The target is the reductase component of 4-hydroxyphenylacetate 3-monooxygenase from Komagataeibacter saccharivorans: MTDTNPLKKKFLDAMRSVATPVSVVTTDGPGGRFGLTVSSFNSVSADPPVISVCINQRSPMIAALARNGRMNVNVLTETGGEIASVFAGQAGRFSAFDFACATWARDDAGLPVLDDALSTFSCAITATIPTGSHMVFLCAVESVNSRDAHTLLHYRREFCRPVSILSH

Our starting design is a 67-residue minibinder: SRREEEKETIKNLKENFAEFEKQAEEMEDMLENDPDADPDETKELIGLTRKFQGTIERNIKELEAEL

Computed backbone of the complex, before any changes:
Amino acid sequence: MTDTNPLKKKFLDAMRSVATPVSVVTTDGPGGRFGLTVSSFNSVSADPPVISVCINQRSPMIAALARNGRMNVNVLTETGGEIASVFAGQAGRFSAFDFACATWARDDAGLPVLDDALSTFSCAITATIPTGSHMVFLCAVESVNSRDAHTLLHYRREFCRPVSILSH
Amino acid sequence: SRREEEKETIKNLKENFAEFEKQAEEMEDMLENDPDADPDETKELIGLTRKFQGTIERNIKELEAEL
């Protein structure tokens, strides 16, 4: 009796060694206000500016995004580990998914913007592609705010910071 | 109006909550009745679904307080 697909196990093992930046996707509107930690943020094109994000189809974010049509991708700085944990569904000082764990502004469309983000990409959703357990979102970037700080990485199940390999 | 938009949002959130309730009930049935289901994975998914419902309830209460 097997409980595990062998390819799935190898896939997950390999993916743990791929360092990824950590972001919180936020949305608000007729579908409601939600935030969700993702490590699936990726650049698709610079001209026009397009990003992708993959979100688990079981998240309430899916129905909310369908009604709201917009998302912000708030890339976390190296000090954002608690925020990342809260929006990944871990309770501690704050309940899981609780916006009270951070300070937020609102953009022109009324969506949450994380004050302490490394960068925030404010986006309109242009396409959705269901695949397996996740939905792939393609998003047209309408504005970007950023600051000079170090990103938060997820690597081998730990939060990490980048370190330059050039020593001088 | 803002009040009518908030009422529509509350309606949409209640529909989303009900869908998650249905999914949680289906997974609870799987846990009891499906010998091929991994019980630890199924319990974890139920827990995550209940946390999402908590977020929905919080959003509803905030909007209702504004009405």

Let's look at the site. The target offers nonpolar surface at F34, on a strand, at P60, in a helix, and at F97, in a loop. Around these lie its arginines R33, R58 and R67, and loop backbone available for hydrogen bonds. The binder meets this surface with two helices.

Nothing here is measured: the structures and the effects on binding are all computed. Each step makes one substitution in the best design so far, which we call the reference.

## Step 1: K51H

Relative to the reference, K51H is predicted to give a far poorer binder. On binder helix 2, K51 lies along the target's A96 and F97 and hydrogen-bonds to its G89 backbone. With histidine, the binder cannot be placed reliably. Perhaps the short ring lacks the necessary reach.

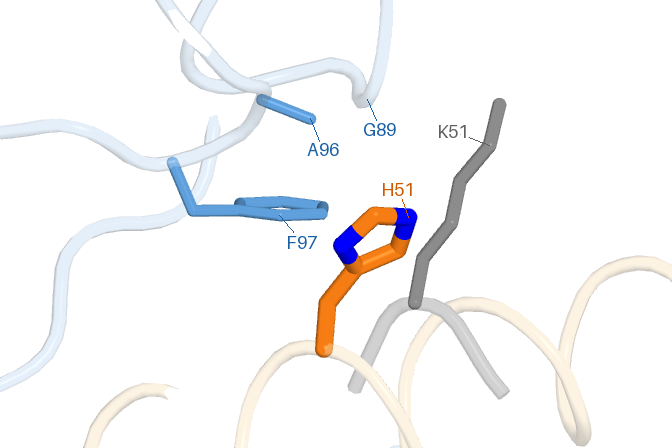
K51H beside target G89, A96 and F97, with the old side chain gray, the new one orange and target residues blue. Throughout, dashed lines are the polar contacts of just the one model drawn; the text counts only contacts that most of the models share.

## Step 2: I56K

For I56K, predicted binding is lower. The isoleucine, on helix 2, rests against the target's F34 and P60. Lysine finds no lasting partner, and the binder sits differently, suggesting that a charge is unwelcome on this nonpolar patch.

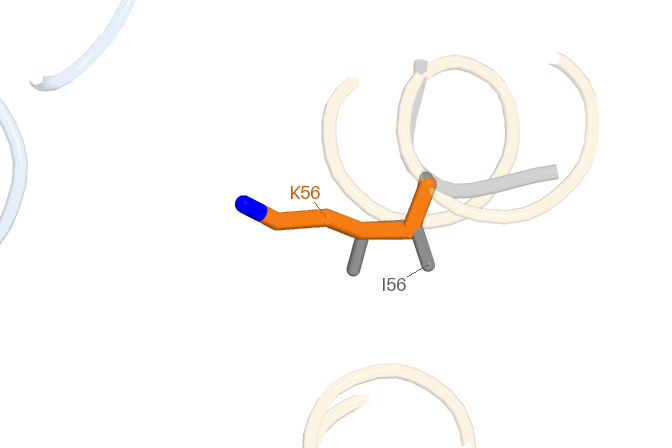
I56K, with the old binder overlaid on the new pose and no target residue near enough to draw.

## Step 3: F20W

With F20W, binding is expected to be severely compromised. F20, on binder helix 1, leans against the target's R58 and P60. Tryptophan leaves the binder's placement uncertain, possibly because its double ring needs too much room.

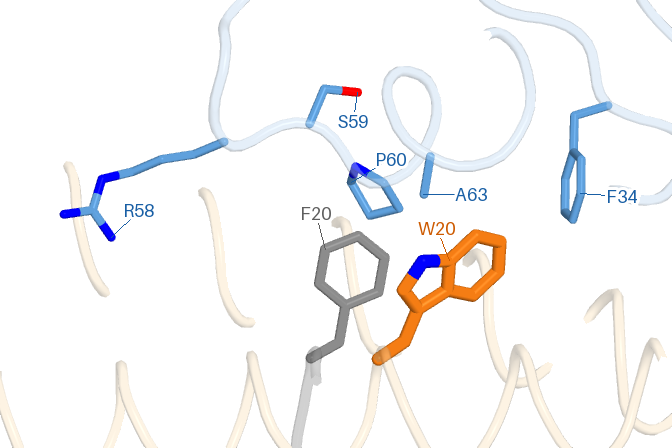
F20W among target F34, R58, S59, P60 and A63.

## Step 4: T55A

The T55A variant is predicted to bind more avidly than the reference. Threonine, on helix 2, contacts the target's F34 and F97, whereas alanine only grazes F97. Binder T9 also loses its hydrogen bond to the target's P30 backbone. These losses don't explain a gain, though removing a hydroxyl from between aromatic rings may help. We carry T55A forward.

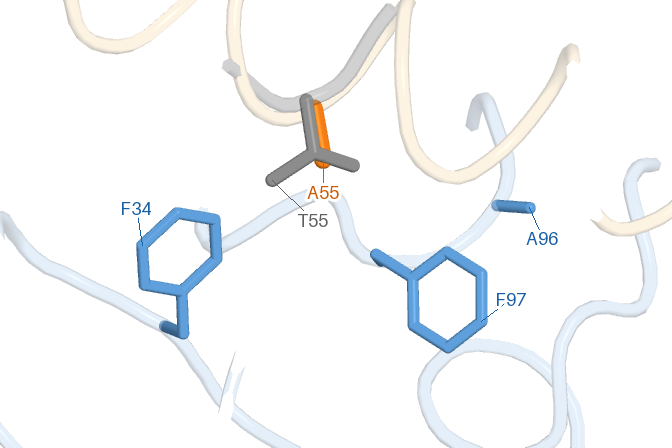
T55A beside target F34, A96 and F97.

## Step 5: K51M

Judged against the new reference, K51M confers diminished binding in the prediction. Methionine keeps lysine's contacts with the target's A96 and F97 and touches G89, but cannot donate the hydrogen bond to that backbone. So lysine's charged tip seems to matter, beyond the length of its chain.

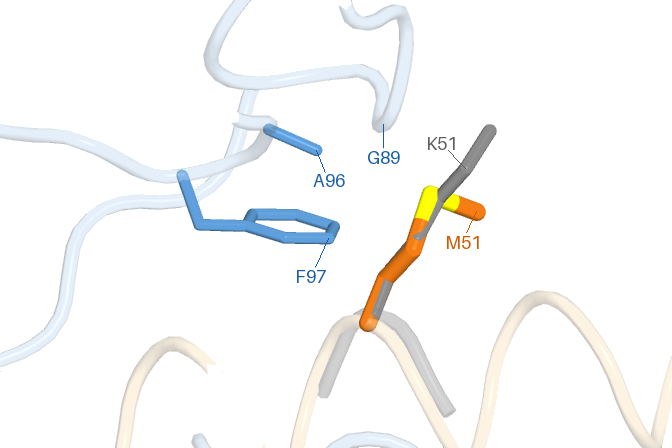
K51M with target G89, A96 and F97.

## Step 6: L13Y

L13Y is expected to make a poorer binder than the reference. Leucine, on helix 1, nestles against the target's G32 and F34. Tyrosine keeps G32 but trades F34 for a hydrogen bond to the target's R33 backbone, and the binder shifts. Binder N12 loses its hydrogen bonds to target P30 and R67, while binder N16 gains bonds to target G31 and R67. The new arrangement apparently fails to repay what it disrupts.

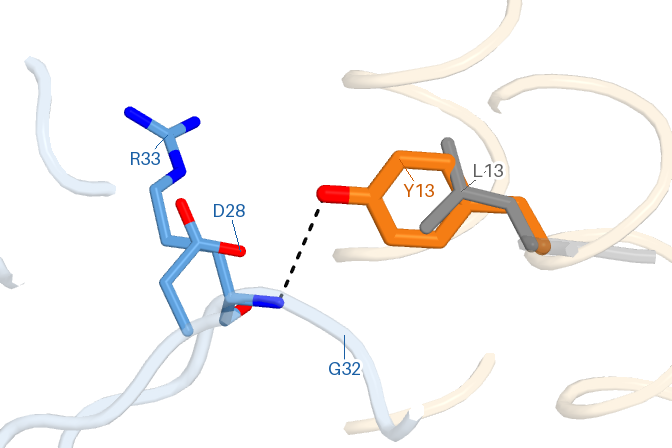
L13Y near target D28, G32 and R33, with the old binder overlaid on the new pose.

## Step 7: F52L

For F52L, computed binding is much lower. From helix 2, phenylalanine spans the target's S59, P60 and F97. Leucine still reaches P60 and F97 but loses S59. It is hydrophobic too, so the broad, flat ring is probably what this spot needs.

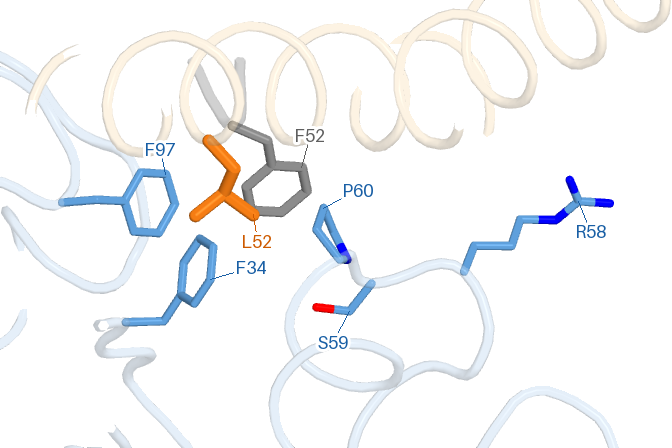
F52L among target F34, R58, S59, P60 and F97.

## Step 8: E62Y

If we make E62Y, binding is predicted to be compromised. The glutamate, on helix 2, forms a salt bridge with the target's R33. Tyrosine gives that up and merely brushes target R106, which looks like a poor exchange for a charge pair.

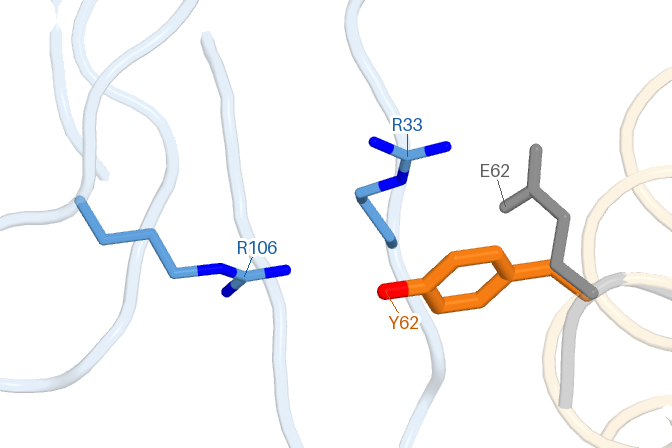
E62Y with target R33 and R106.

## Step 9: I56N

The I56N variant is expected to bind less avidly than the reference. Asparagine retains isoleucine's contact with the target's F34, while contacts elsewhere come and go. Together with I56K, this suggests that the position needs a nonpolar side chain against that ring.

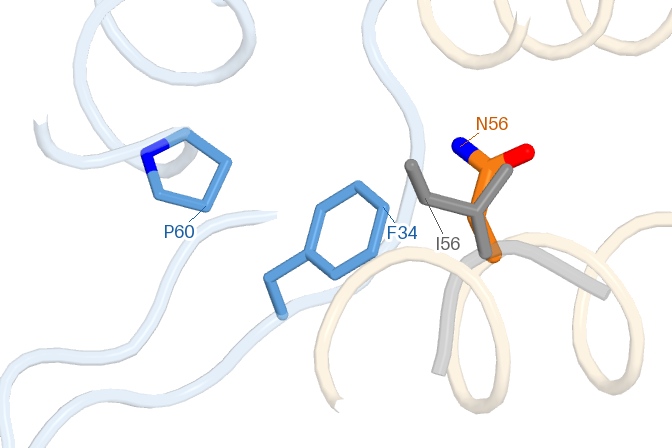
I56N beside target F34 and P60.

## Step 10: L48G

Judged against the reference, L48G confers essentially no change in predicted binding. Glycine removes leucine's contact from helix 2 to the target's F97, while binder A55 settles against that ring, perhaps compensating. With no clear gain, the reference keeps its leucine.

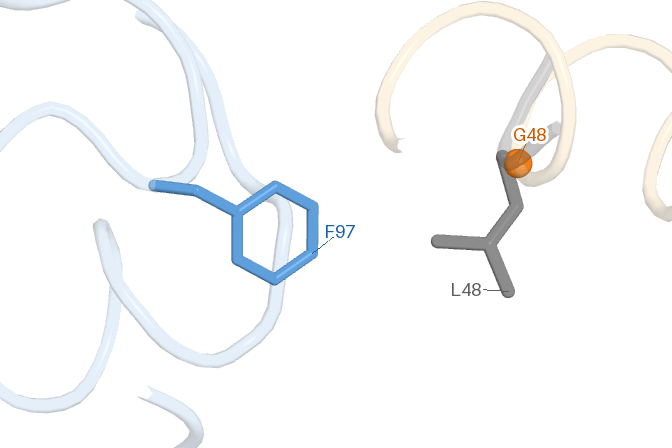
L48G beside target F97.

## Step 11: R58K

Relative to the reference, R58K on binder helix 2 gives a poorer binder, as modelled. The binder's arginine hydrogen-bonds to the target's A96 backbone and lies against its D98. Lysine forms a salt bridge with D98 but loses the backbone bond, and binder L13 and N59 lose packing against target G32 and R33, respectively. A new salt bridge, then, need not be a net gain.

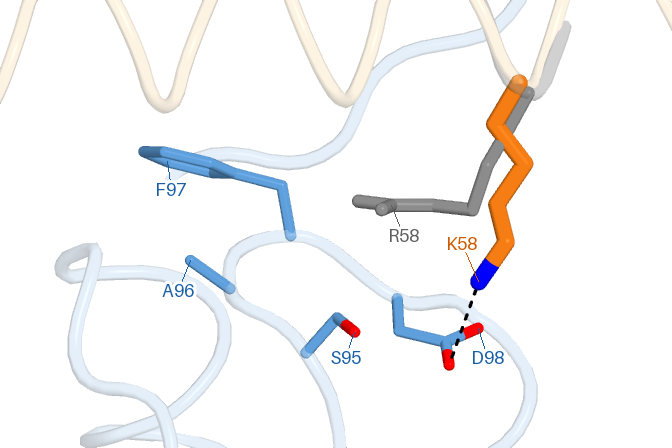
Binder R58K with target S95, A96, F97 and D98.

## Step 12: M27L

For M27L, predicted binding is higher. Methionine, on helix 1, only skims the target's R58, and leucine has no consistent target contact. Elsewhere, binder N16 gains a hydrogen bond to the target's P60 backbone, and binder L45 meets target R58. The benefit may be indirect, through how the helices settle. M27L joins T55A in the reference.

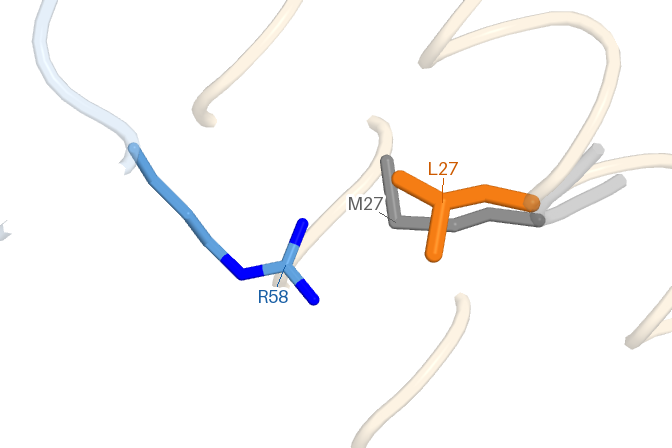
M27L near target R58.

## Step 13: K51Y

With K51Y, binding is expected to be badly compromised. Lysine's bond to the target's G89 backbone and its contacts with A96 and F97 give way to a complex with no dependable arrangement. Both rings tried here fare worse than methionine does, each against its own reference, which suggests that a slender, flexible chain fits best.

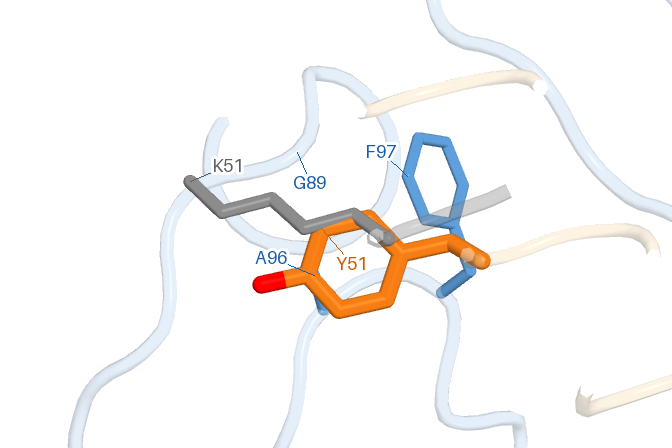
K51Y beside target G89, A96 and F97.

## Step 14: E62Y

Now combined with M27L, the E62Y variant is predicted to bind far less avidly than the reference. The salt bridge to target R33 disappears again, and tyrosine finds no stable partner. The contacts that binder N16 and L45 gained with M27L also vanish, as does that of binder L13 with target G32, which may explain the larger penalty.

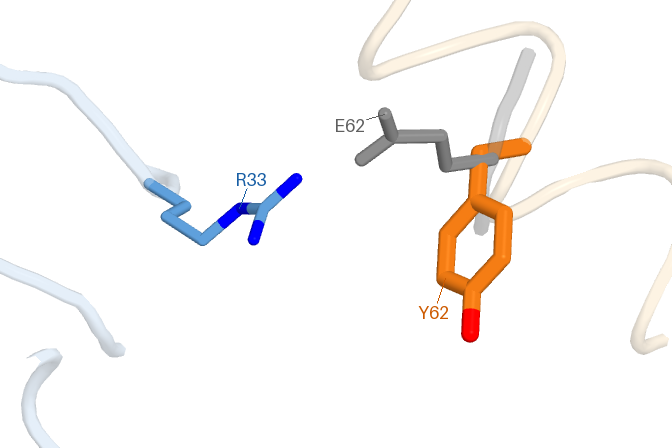
E62Y beside target R33.

## Step 15: F20L

Judged against the reference, F20L confers improved binding in the prediction. Phenylalanine covers the target's R58, S59 and P60, while leucine touches only P60. Binder F52 now reaches target L36, although binder L45, I56 and N59 lose some packing. Recalling the tryptophan, we can infer that less bulk here lets the binder seat better. We carry F20L forward.

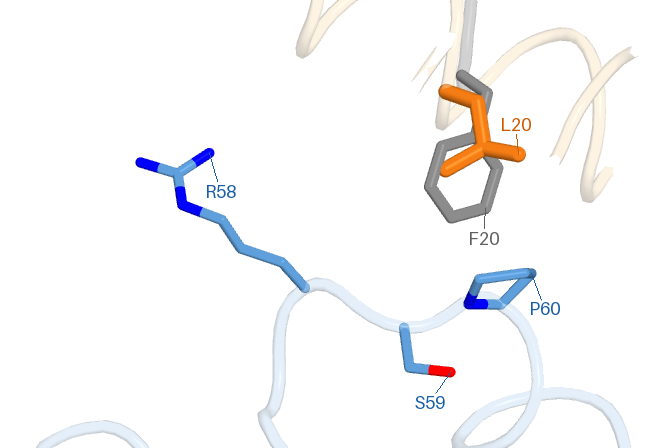
F20L with target R58, S59 and P60.

## Step 16: R58H

Relative to the reference, the binder substitution R58H is predicted to give a far poorer binder. Histidine loses arginine's hydrogen bond to the target's A96 backbone and holds nothing in its place, and binder L13 slips off target G32. Lysine at least pairs with target D98, so reach and positive charge both plausibly count.

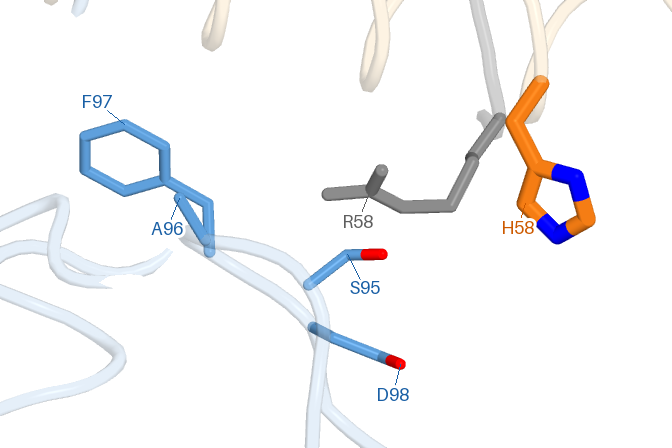
Binder R58H with target S95, A96, F97 and D98.

## Step 17: N12E

For N12E, computed binding is lower. Asparagine, on helix 1, hydrogen-bonds to the target's P30 backbone and to its R67. Glutamate makes a salt bridge with R67 but cannot donate to the backbone, and binder E15 loses its own bridge to that arginine. Other contacts change in both directions, but the two glutamates seem to compete for one partner. The asparagine stays.

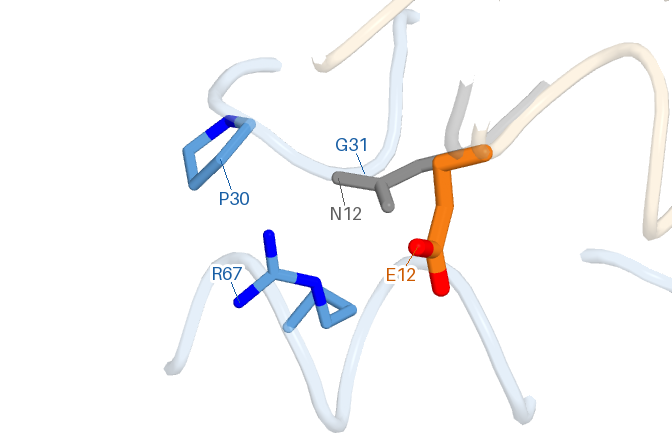
N12E beside target P30, G31 and R67.

## What the target wants

The best design combines F20L/M27L/T55A and is predicted to bind far better than the start, with a confidently modelled interface.

Its sequence is: SRREEEKETIKNLKENFAELEKQAEELEDMLENDPDADPDETKELIGLTRKFQGAIERNIKELEAEL

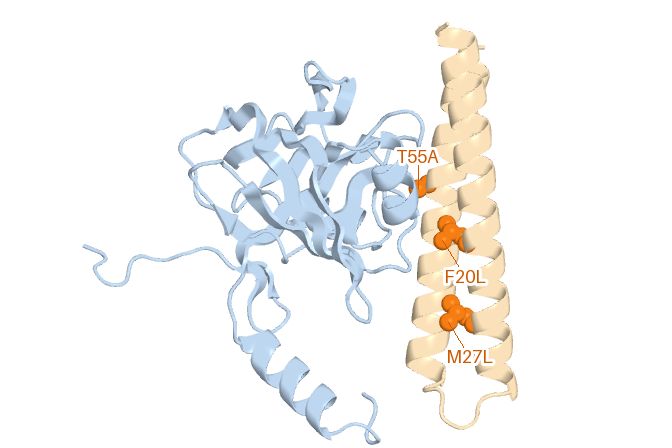
The whole final complex, with the target pale blue, the binder pale orange and the side chains that differ from the start as orange spheres.

So what do the predictions favor? At the center, they favor nonpolar side chains: the binder's aromatic F52 across target L36, S59, P60 and F97, and its aliphatic L13 and I56 against target F34. Nearby, modest size does well, with leucine at binder position 20 and alanine at 55. Leucine at 27 seems to help indirectly, while the leucine at 48 appears dispensable.

Around that center, they favor polar side chains that reach the target's backbone: binder K51 to target G89, binder R58 to target A96, and binder N12 to target P30. The binder's acidic E15 and E62 pair with the target's R67 and R33, respectively.

On the binder, the predictions argue against rings at 13, 51, 58 and 62, extra bulk at 20, polarity at 56, and losing the ring at 52. They also argue against trading a backbone hydrogen bond for a salt bridge at 12 or 58.